Mutations in a minibinder against a Streptomyces crystallin domain protein

The target is a killer toxin-like beta/gamma crystallin domain-containing protein from an unclassified Streptomyces, possibly a single domain of it.

Target sequence: MKIRRGVRTTVAALALAGGLTLATSGVAQAAVLPVDQQTCQERNDFLTFTGVNGVDRICYATDGNPGDWRGDIWHVGQIWSGHNSGVLYFNEGTETGKSTPFGANQHFFCNDCRITGFHMD

Starting binder sequence: GKYVVEFDGNFEEFMKELKKYEKDPEILIELVEEFLKKYGKKPTEEEINKIMQYLAKKTNGMFAITD

Predicted complex (target, then binder):
């Protein structure tokens, strides 16, 4: 196991009392497909976003073709790539807005980050 | 490595040692890297997640684990 430092971010928001929940708004483009919650909870082959609360989970897959997603996923603490590769975009419009490539079977940790888009190969 | 922090199955003691370096992000990164290299799958998944969340929080960074 080794650690790769992806992109540095500066956290401006603190967790509120009662915990933060994963929140999303966005539009999948072309081949990016949201995965239903039951399947998302049961399998690990999807691009998976887990909230800082450790409970909320949102999953995406492709239909076999590359695709893009744009929008916002708030309060992310972990990202699991599953069997997918692509590029993550996070914290866009801030000083710490960056992108990082990902390959299959990668587990990312961030501190309450905002995912602003991703590309899936 | 440069810094010696042993894990004998006592997760709380390991975390106590990490916290001594919470003001030194580069040292924290190095300690966690050496820990994961040396102990791999000995800690539980939950314990690894806690370590990585602590690292992300104290360095305000994004870190990937591969393997």
């Amino acid at each position: 196991m080794k650690i790769r430092r992806g992109v540095r971010t500066t956290v401006a928001a603190l967790a509120l009392a009662g915990g933060l929940t994963l929140a999303t708004s966005g539009v999948a483009q072309a081949a990016v497909l949201p995965v239903d919650q039951q399947t998302c909870q049961e399998r690990n082959d999807f691009l998976t976003f887990t909230g800082v609360n450790g409970v909320d989970r949102i999953c995406y897959a492709t239909d076999g073709n590359p695709g893009d997603w744009r929008g916002d996923i708030w309060h992310v603490g972990q990202i699991w790539s599953g069997h997918n590769s692509g590029v993550l975009y996070f914290n866009e419009g801030t000083e710490t807005g960056k992108s990082t490539p990902f390959g299959a079977n990668q587990h990312f940790f961030c501190n309450d980050c905002r995912i602003t888009g991703f590309h899936m190969d | 490595g440069k810094y010696v922090v042993e894990f004998d199955g006592n997760f709380e003691e390991f975390m106590k040692e990490l916290k001594k370096y919470e003001k030194d992000p580069e040292i924290l990164i190095e300690l966690v890297e050496e820990f994961l290299k040396k102990y791999g799958k000995k800690p539980t998944e939950e314990e690894i997640n806690k370590i990585m969340q602590y690292l992300a929080k104290k360095t305000n960074g994004m870190f990937a684990i591969t393997d």

All structures and outcomes here are computed rather than measured, and real binding may differ.

1. L55->I changes the binder's third helix. The model cannot place the starting design reliably, so L55 has no assignable contacts. For this mutant, predicted binding is lower. It also lacks a reliable pose, so no contact explains the loss. The starting design remains the running best.

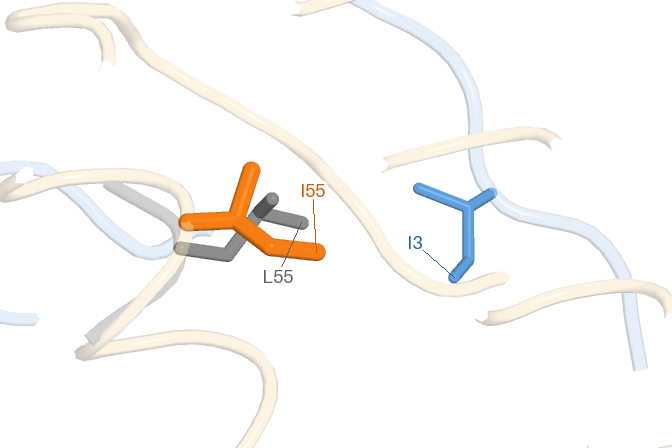
Binder mutation L55->I near target I3, with the old side chain in gray, the new one in orange and the target in blue. Throughout, dashed lines are the polar contacts of just the one model drawn; the text counts only contacts that most of the models share.

2. I48->K/Q53->E introduces two charges into helix 3, where neither original residue has a known target partner. The computed verdict is detrimental. Placement stays uncertain, the two effects cannot be separated, and neither mutation is kept.

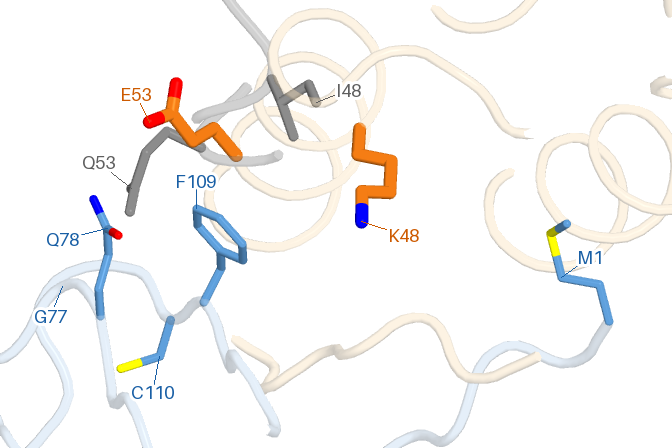
I48->K/Q53->E with target M1, G77, Q78, F109 and C110.

3. V32->L enlarges a hydrophobic side chain in helix 2 that has no established target contact. The mutation weakens predicted affinity. There is still no dependable binding mode to suggest a cause, and V32 stays.

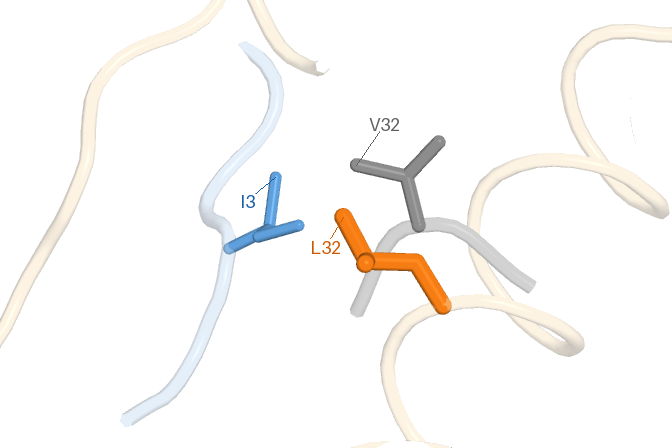
V32->L beside target I3.

4. G61->M adds a long side chain to the loop after helix 3, where the glycine has no assignable contacts. Predicted binding is higher, and this mutant becomes the running best. The binder now has a defined pose, with M61 grazing target G6, V7, R8, F109 and C110. Such light contacts may not be the whole explanation, since replacing glycine could also restrain the loop.

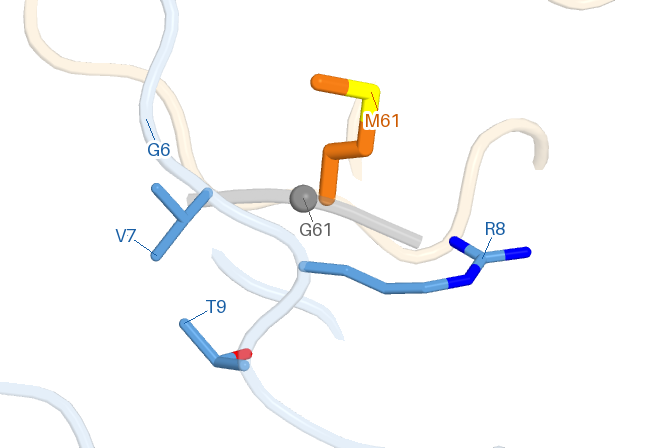
G61->M with target G6, V7, R8 and T9.

5. I29->Y replaces a helix 2 residue that rests against target R5. The model judges the variant detrimental, and I29 is retained. The pose becomes uncertain, perhaps because a bulky ring cannot fit the space that isoleucine fills.

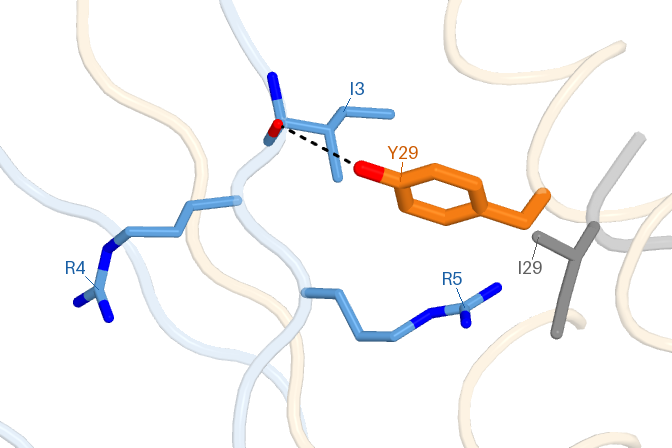
I29->Y with target I3, R4 and R5.

6. M52->D/M61->Q makes two methionines polar. M52, in helix 3, lies against target I3 and F109, while M61 brushes the target's G6 to R8, F109 and C110. The pair weakens predicted affinity and is dropped. No reliable pose remains. A carboxylate between nonpolar side chains is a plausible cause, although the glutamine may contribute.

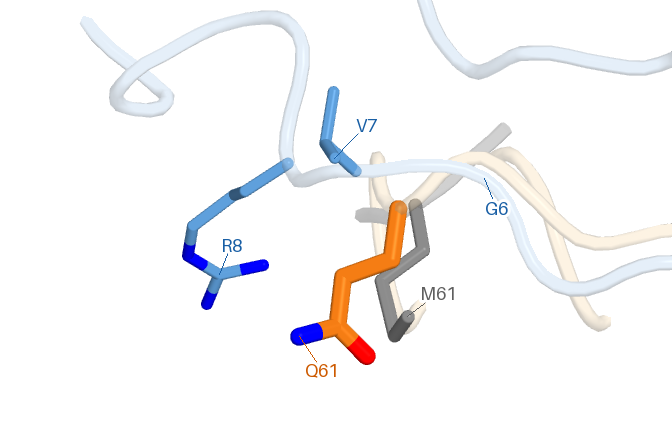
M61->Q laid onto the earlier design's pose, with target G6, V7 and R8.

7. L36->Y/F63->H alters two hydrophobic residues. L36, in helix 2, contacts target M1 and I3. F63, in the binder's strand, contacts target I3 and R5 and shares a backbone hydrogen bond with target F109. Predicted binding is lower, so both originals stay. The mutant cannot be placed with confidence, and added polarity at either position could be responsible.

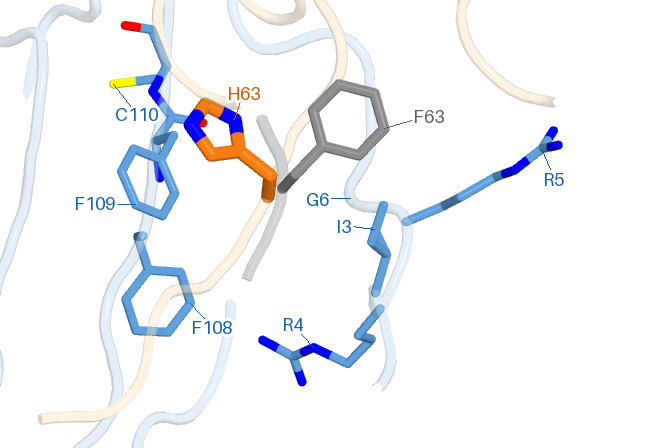
F63->H laid onto the earlier design's pose, with target I3, R5, F108 and F109 among the residues drawn.

8. Q53->F puts an aromatic ring on helix 3, where the glutamine leans on target F109. The predicted effect is detrimental, and the mutation is discarded. The pose is no longer dependable. Although phenylalanine is a natural partner for another ring, it may be too broad and rigid for this spot.

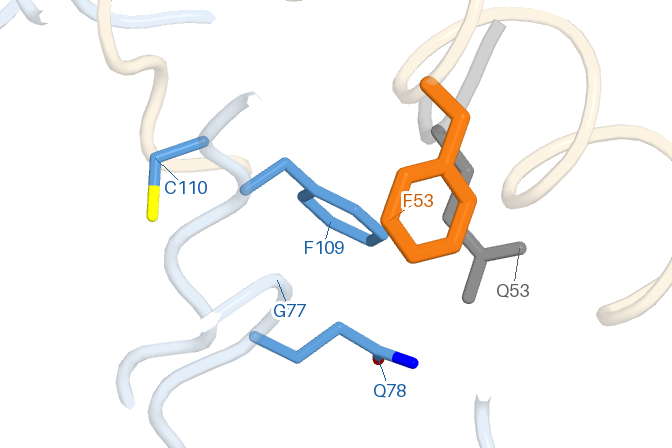
Q53->F with target G77, Q78, F109 and C110.

9. K57->T shortens a helix 3 residue that touches target N111. The mutation improves predicted affinity and joins the running best. T57 keeps that contact and adds a hydrogen bond from its own backbone to N111, while binder Q53 gains one to the backbone of target C110. The compact, uncharged side chain probably lets the helix settle closer.

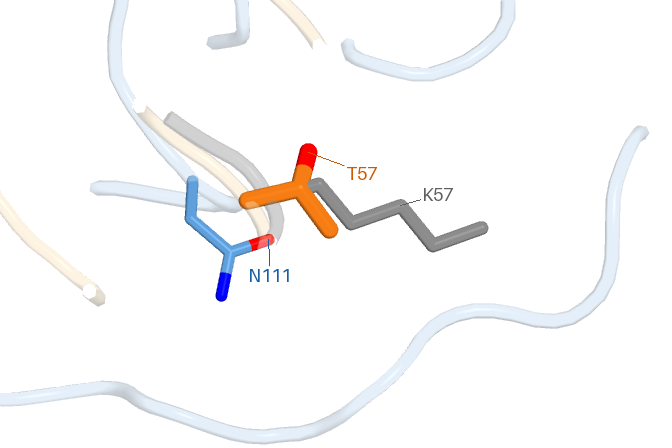
K57->T beside target N111.

10. Q53->R replaces the glutamine now hydrogen-bonded to the backbone of target C110. Predicted binding is far lower, and Q53 stays. The model loses its defined pose. Arginine can also donate hydrogen bonds, but its length and charge seem ill-suited to this largely nonpolar spot.

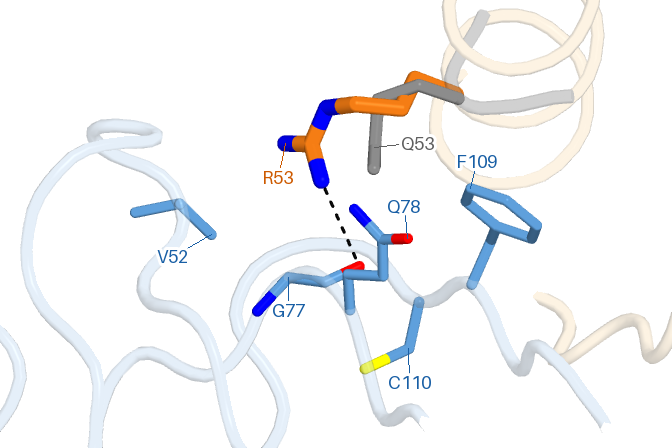
Q53->R with target V52, G77, Q78, F109 and C110.

11. V32->S/T57->E changes a helix 2 valine that contacts target I3, along with the threonine that touches and backbone-bonds to target N111. The computed verdict is detrimental, and neither mutation is adopted. Placement becomes unreliable. Lost hydrophobic contact at 32, the return of a long charged side chain at 57, or both could account for this.

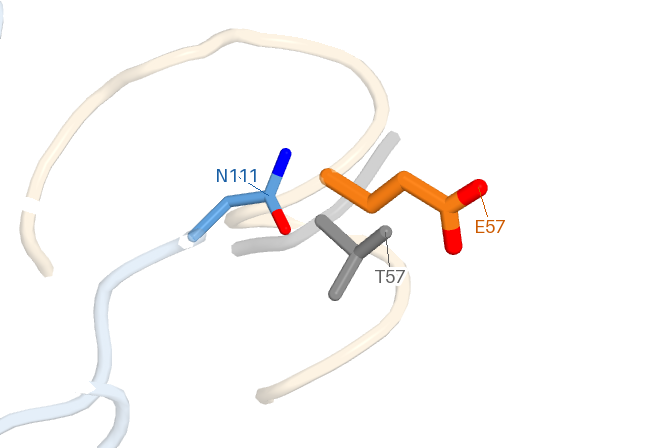
T57->E beside target N111.

12. T57->N/M61->A alters the same partner of target N111 and trims M61, which in the running best lies against target R5 and R8. The pair greatly weakens predicted affinity and is rejected. No trustworthy pose results. Alanine removes most of the methionine's contact surface, but the asparagine's share of the loss is unknown.

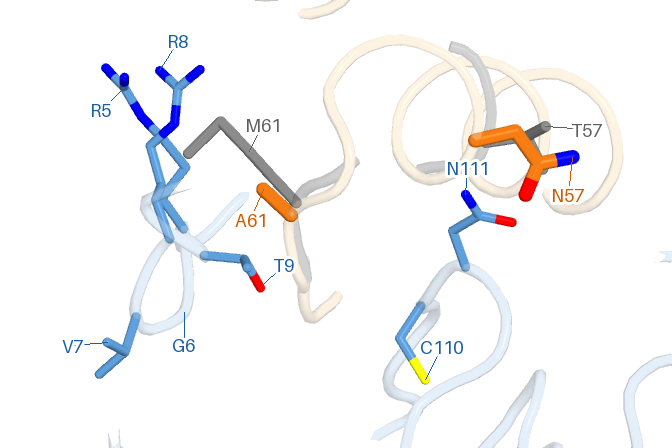
T57->N/M61->A with the target's R5 to T9, C110 and N111.

13. N60->G removes a binder loop side chain that hydrogen-bonds to target N111. Predicted binding is far lower, so N60 is retained. The mutant has no settled pose. Glycine cannot make the side-chain bond and also loosens the loop, which suggests that N60 helps anchor this end of the interface.

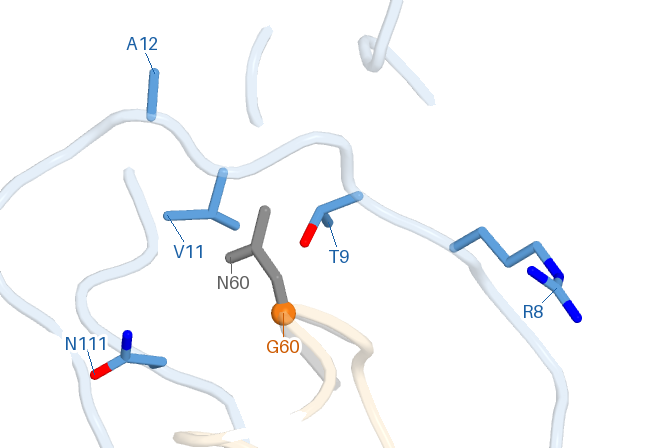
N60->G with target R8, T9, V11, A12 and N111.

14. N49->V/D67->Q changes a helix 3 residue lying against target F109 and the binder's last residue, which only skims target M1. The model rates the variant beneficial, and it becomes the running best. V49 still meets F109, Q67 forms a backbone-to-backbone hydrogen bond with target N105, and binder T66 gains a hydrogen bond to target Q106. Three interactions disappear: binder E26's salt bridge to target R5, T57's backbone bond to target N111, and T66's backbone bond to target K2. A more hydrophobic partner for F109 and longer strand pairing may outweigh these losses, though neither mutation can be credited alone.

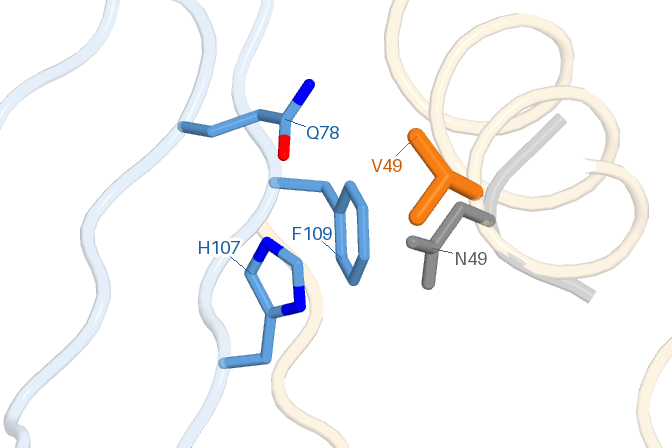
N49->V with target Q78, H107 and F109.

15. I65->V removes one carbon from a binder strand residue that contacts target M1, I3 and F109 and pairs through its backbone with target H107. The mutation weakens predicted affinity, and I65 stays. V65 keeps the backbone bond but loses the side-chain contacts, so it is probably too short to reach those partners.

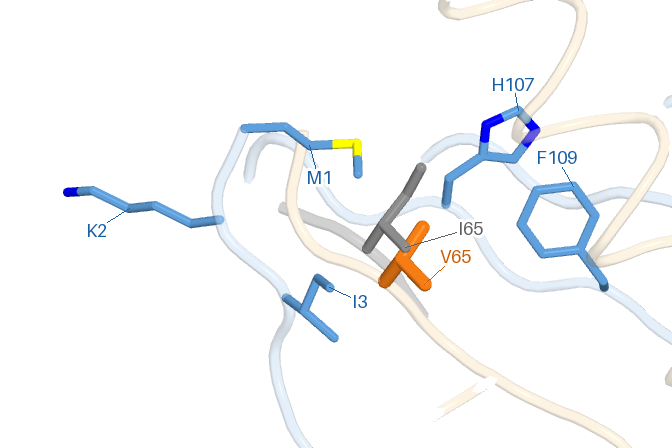
I65->V with target M1, K2, I3, H107 and F109.

16. E6->D/Q53->M shortens a binder loop residue with no lasting target contact and replaces the glutamine bonded to the backbone of target C110. Predicted binding is higher, and both mutations enter the running best. D6 likewise has no consistent partner, while M53 gives up the hydrogen bond and nestles against target G77 and F109. Methionine is the likelier contributor, though it is not tested alone. Being slender, flexible and uncharged, it may fit where the earlier phenylalanine and arginine seem not to.

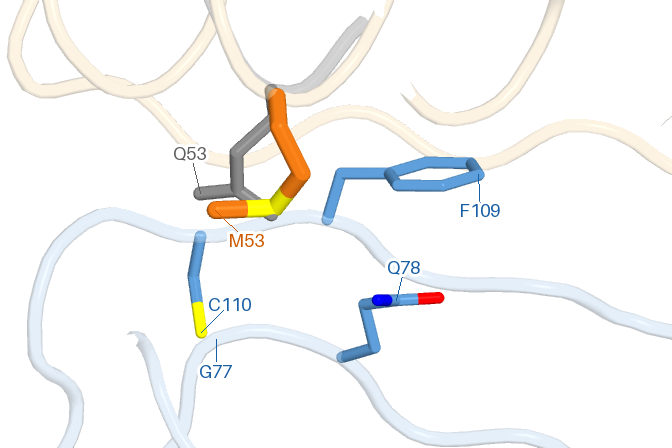
Q53->M with target G77, Q78, F109 and C110.

17. A56->R/M62->W enlarges two interface residues. A56, in helix 3, sits against target F109 and C110, and M62, in the following loop, meets target F90, F108 and C110. The computed verdict is strongly detrimental, and both originals are kept. The model can no longer place the binder reliably. Crowding around C110 is a likely cause, and either side chain could produce it.

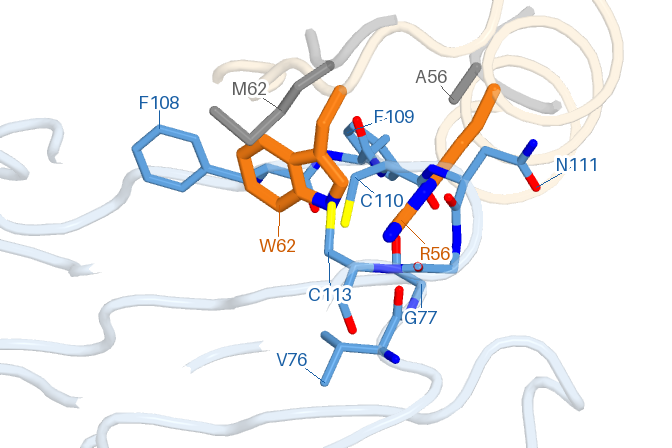
A56->R/M62->W laid onto the earlier design's pose, with target G77, F108, F109 and C110 among the residues drawn.

18. D24->E/K37->E changes a binder loop residue and a helix 2 residue, neither in sustained contact with the target. The pair leaves predicted affinity about as it is, and the running best is unchanged. Neither glutamate finds a steady partner, which probably explains why even a charge reversal matters so little.

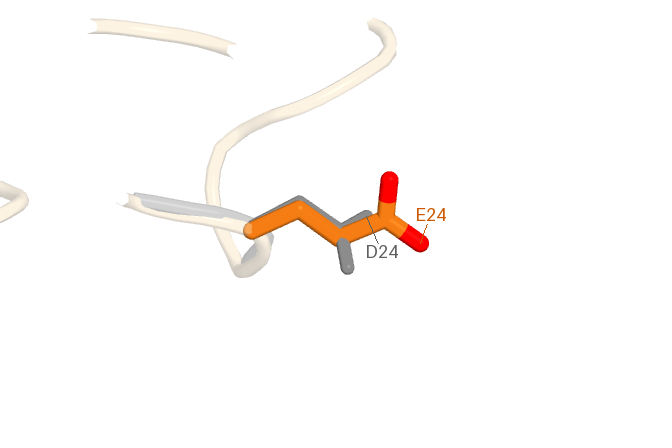
D24->E, with no target residue close enough to be drawn.

The best design overall is mutant 16, which carries E6->D/N49->V/Q53->M/K57->T/G61->M/D67->Q. It is predicted to bind far better than the starting design, and its interface is modelled with confidence.

Final binder sequence: GKYVVDFDGNFEEFMKELKKYEKDPEILIELVEEFLKKYGKKPTEEEIVKIMMYLATKTNMMFAITQ

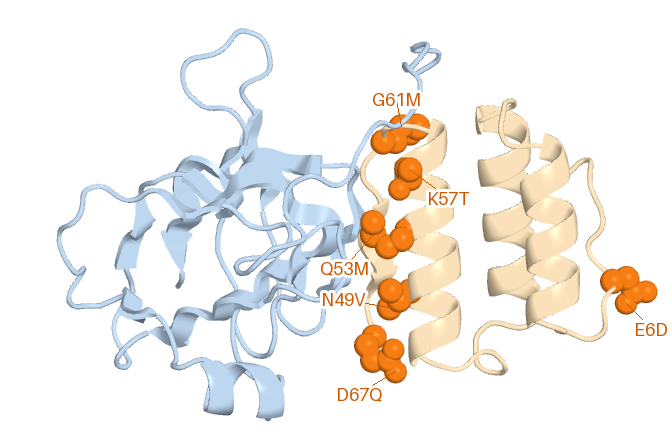
The final complex, with the target in pale blue, the binder in pale orange and side chains that differ from the start as orange spheres.

The predictions favor a binder that pairs with the target strand from Q106 to C110 and surrounds F109 with nonpolar side chains. Binder F63, I65 and Q67 make backbone hydrogen bonds to target F109, H107 and N105, respectively, and binder T66 hydrogen-bonds to target Q106. Binder V49, M52, M53, A56 and I65 cover F109, while binder M62 and A64 cover target F108, with M62 also reaching target F90 and C110.

In the model, binder position 53 does best with a flexible, uncharged side chain, 65 with the reach of isoleucine, and 60 with an asparagine that bonds to target N111. Threonine at 57 and methionine at 61 each improve predicted binding alone, although neither has a steady contact in the final interface. The predictions disfavor arginine or phenylalanine at 53, valine at 65, glycine at 60 and tyrosine at 29. On the weaker evidence of paired mutations, they also disfavor a charge at 52 and added bulk at 56 or 62.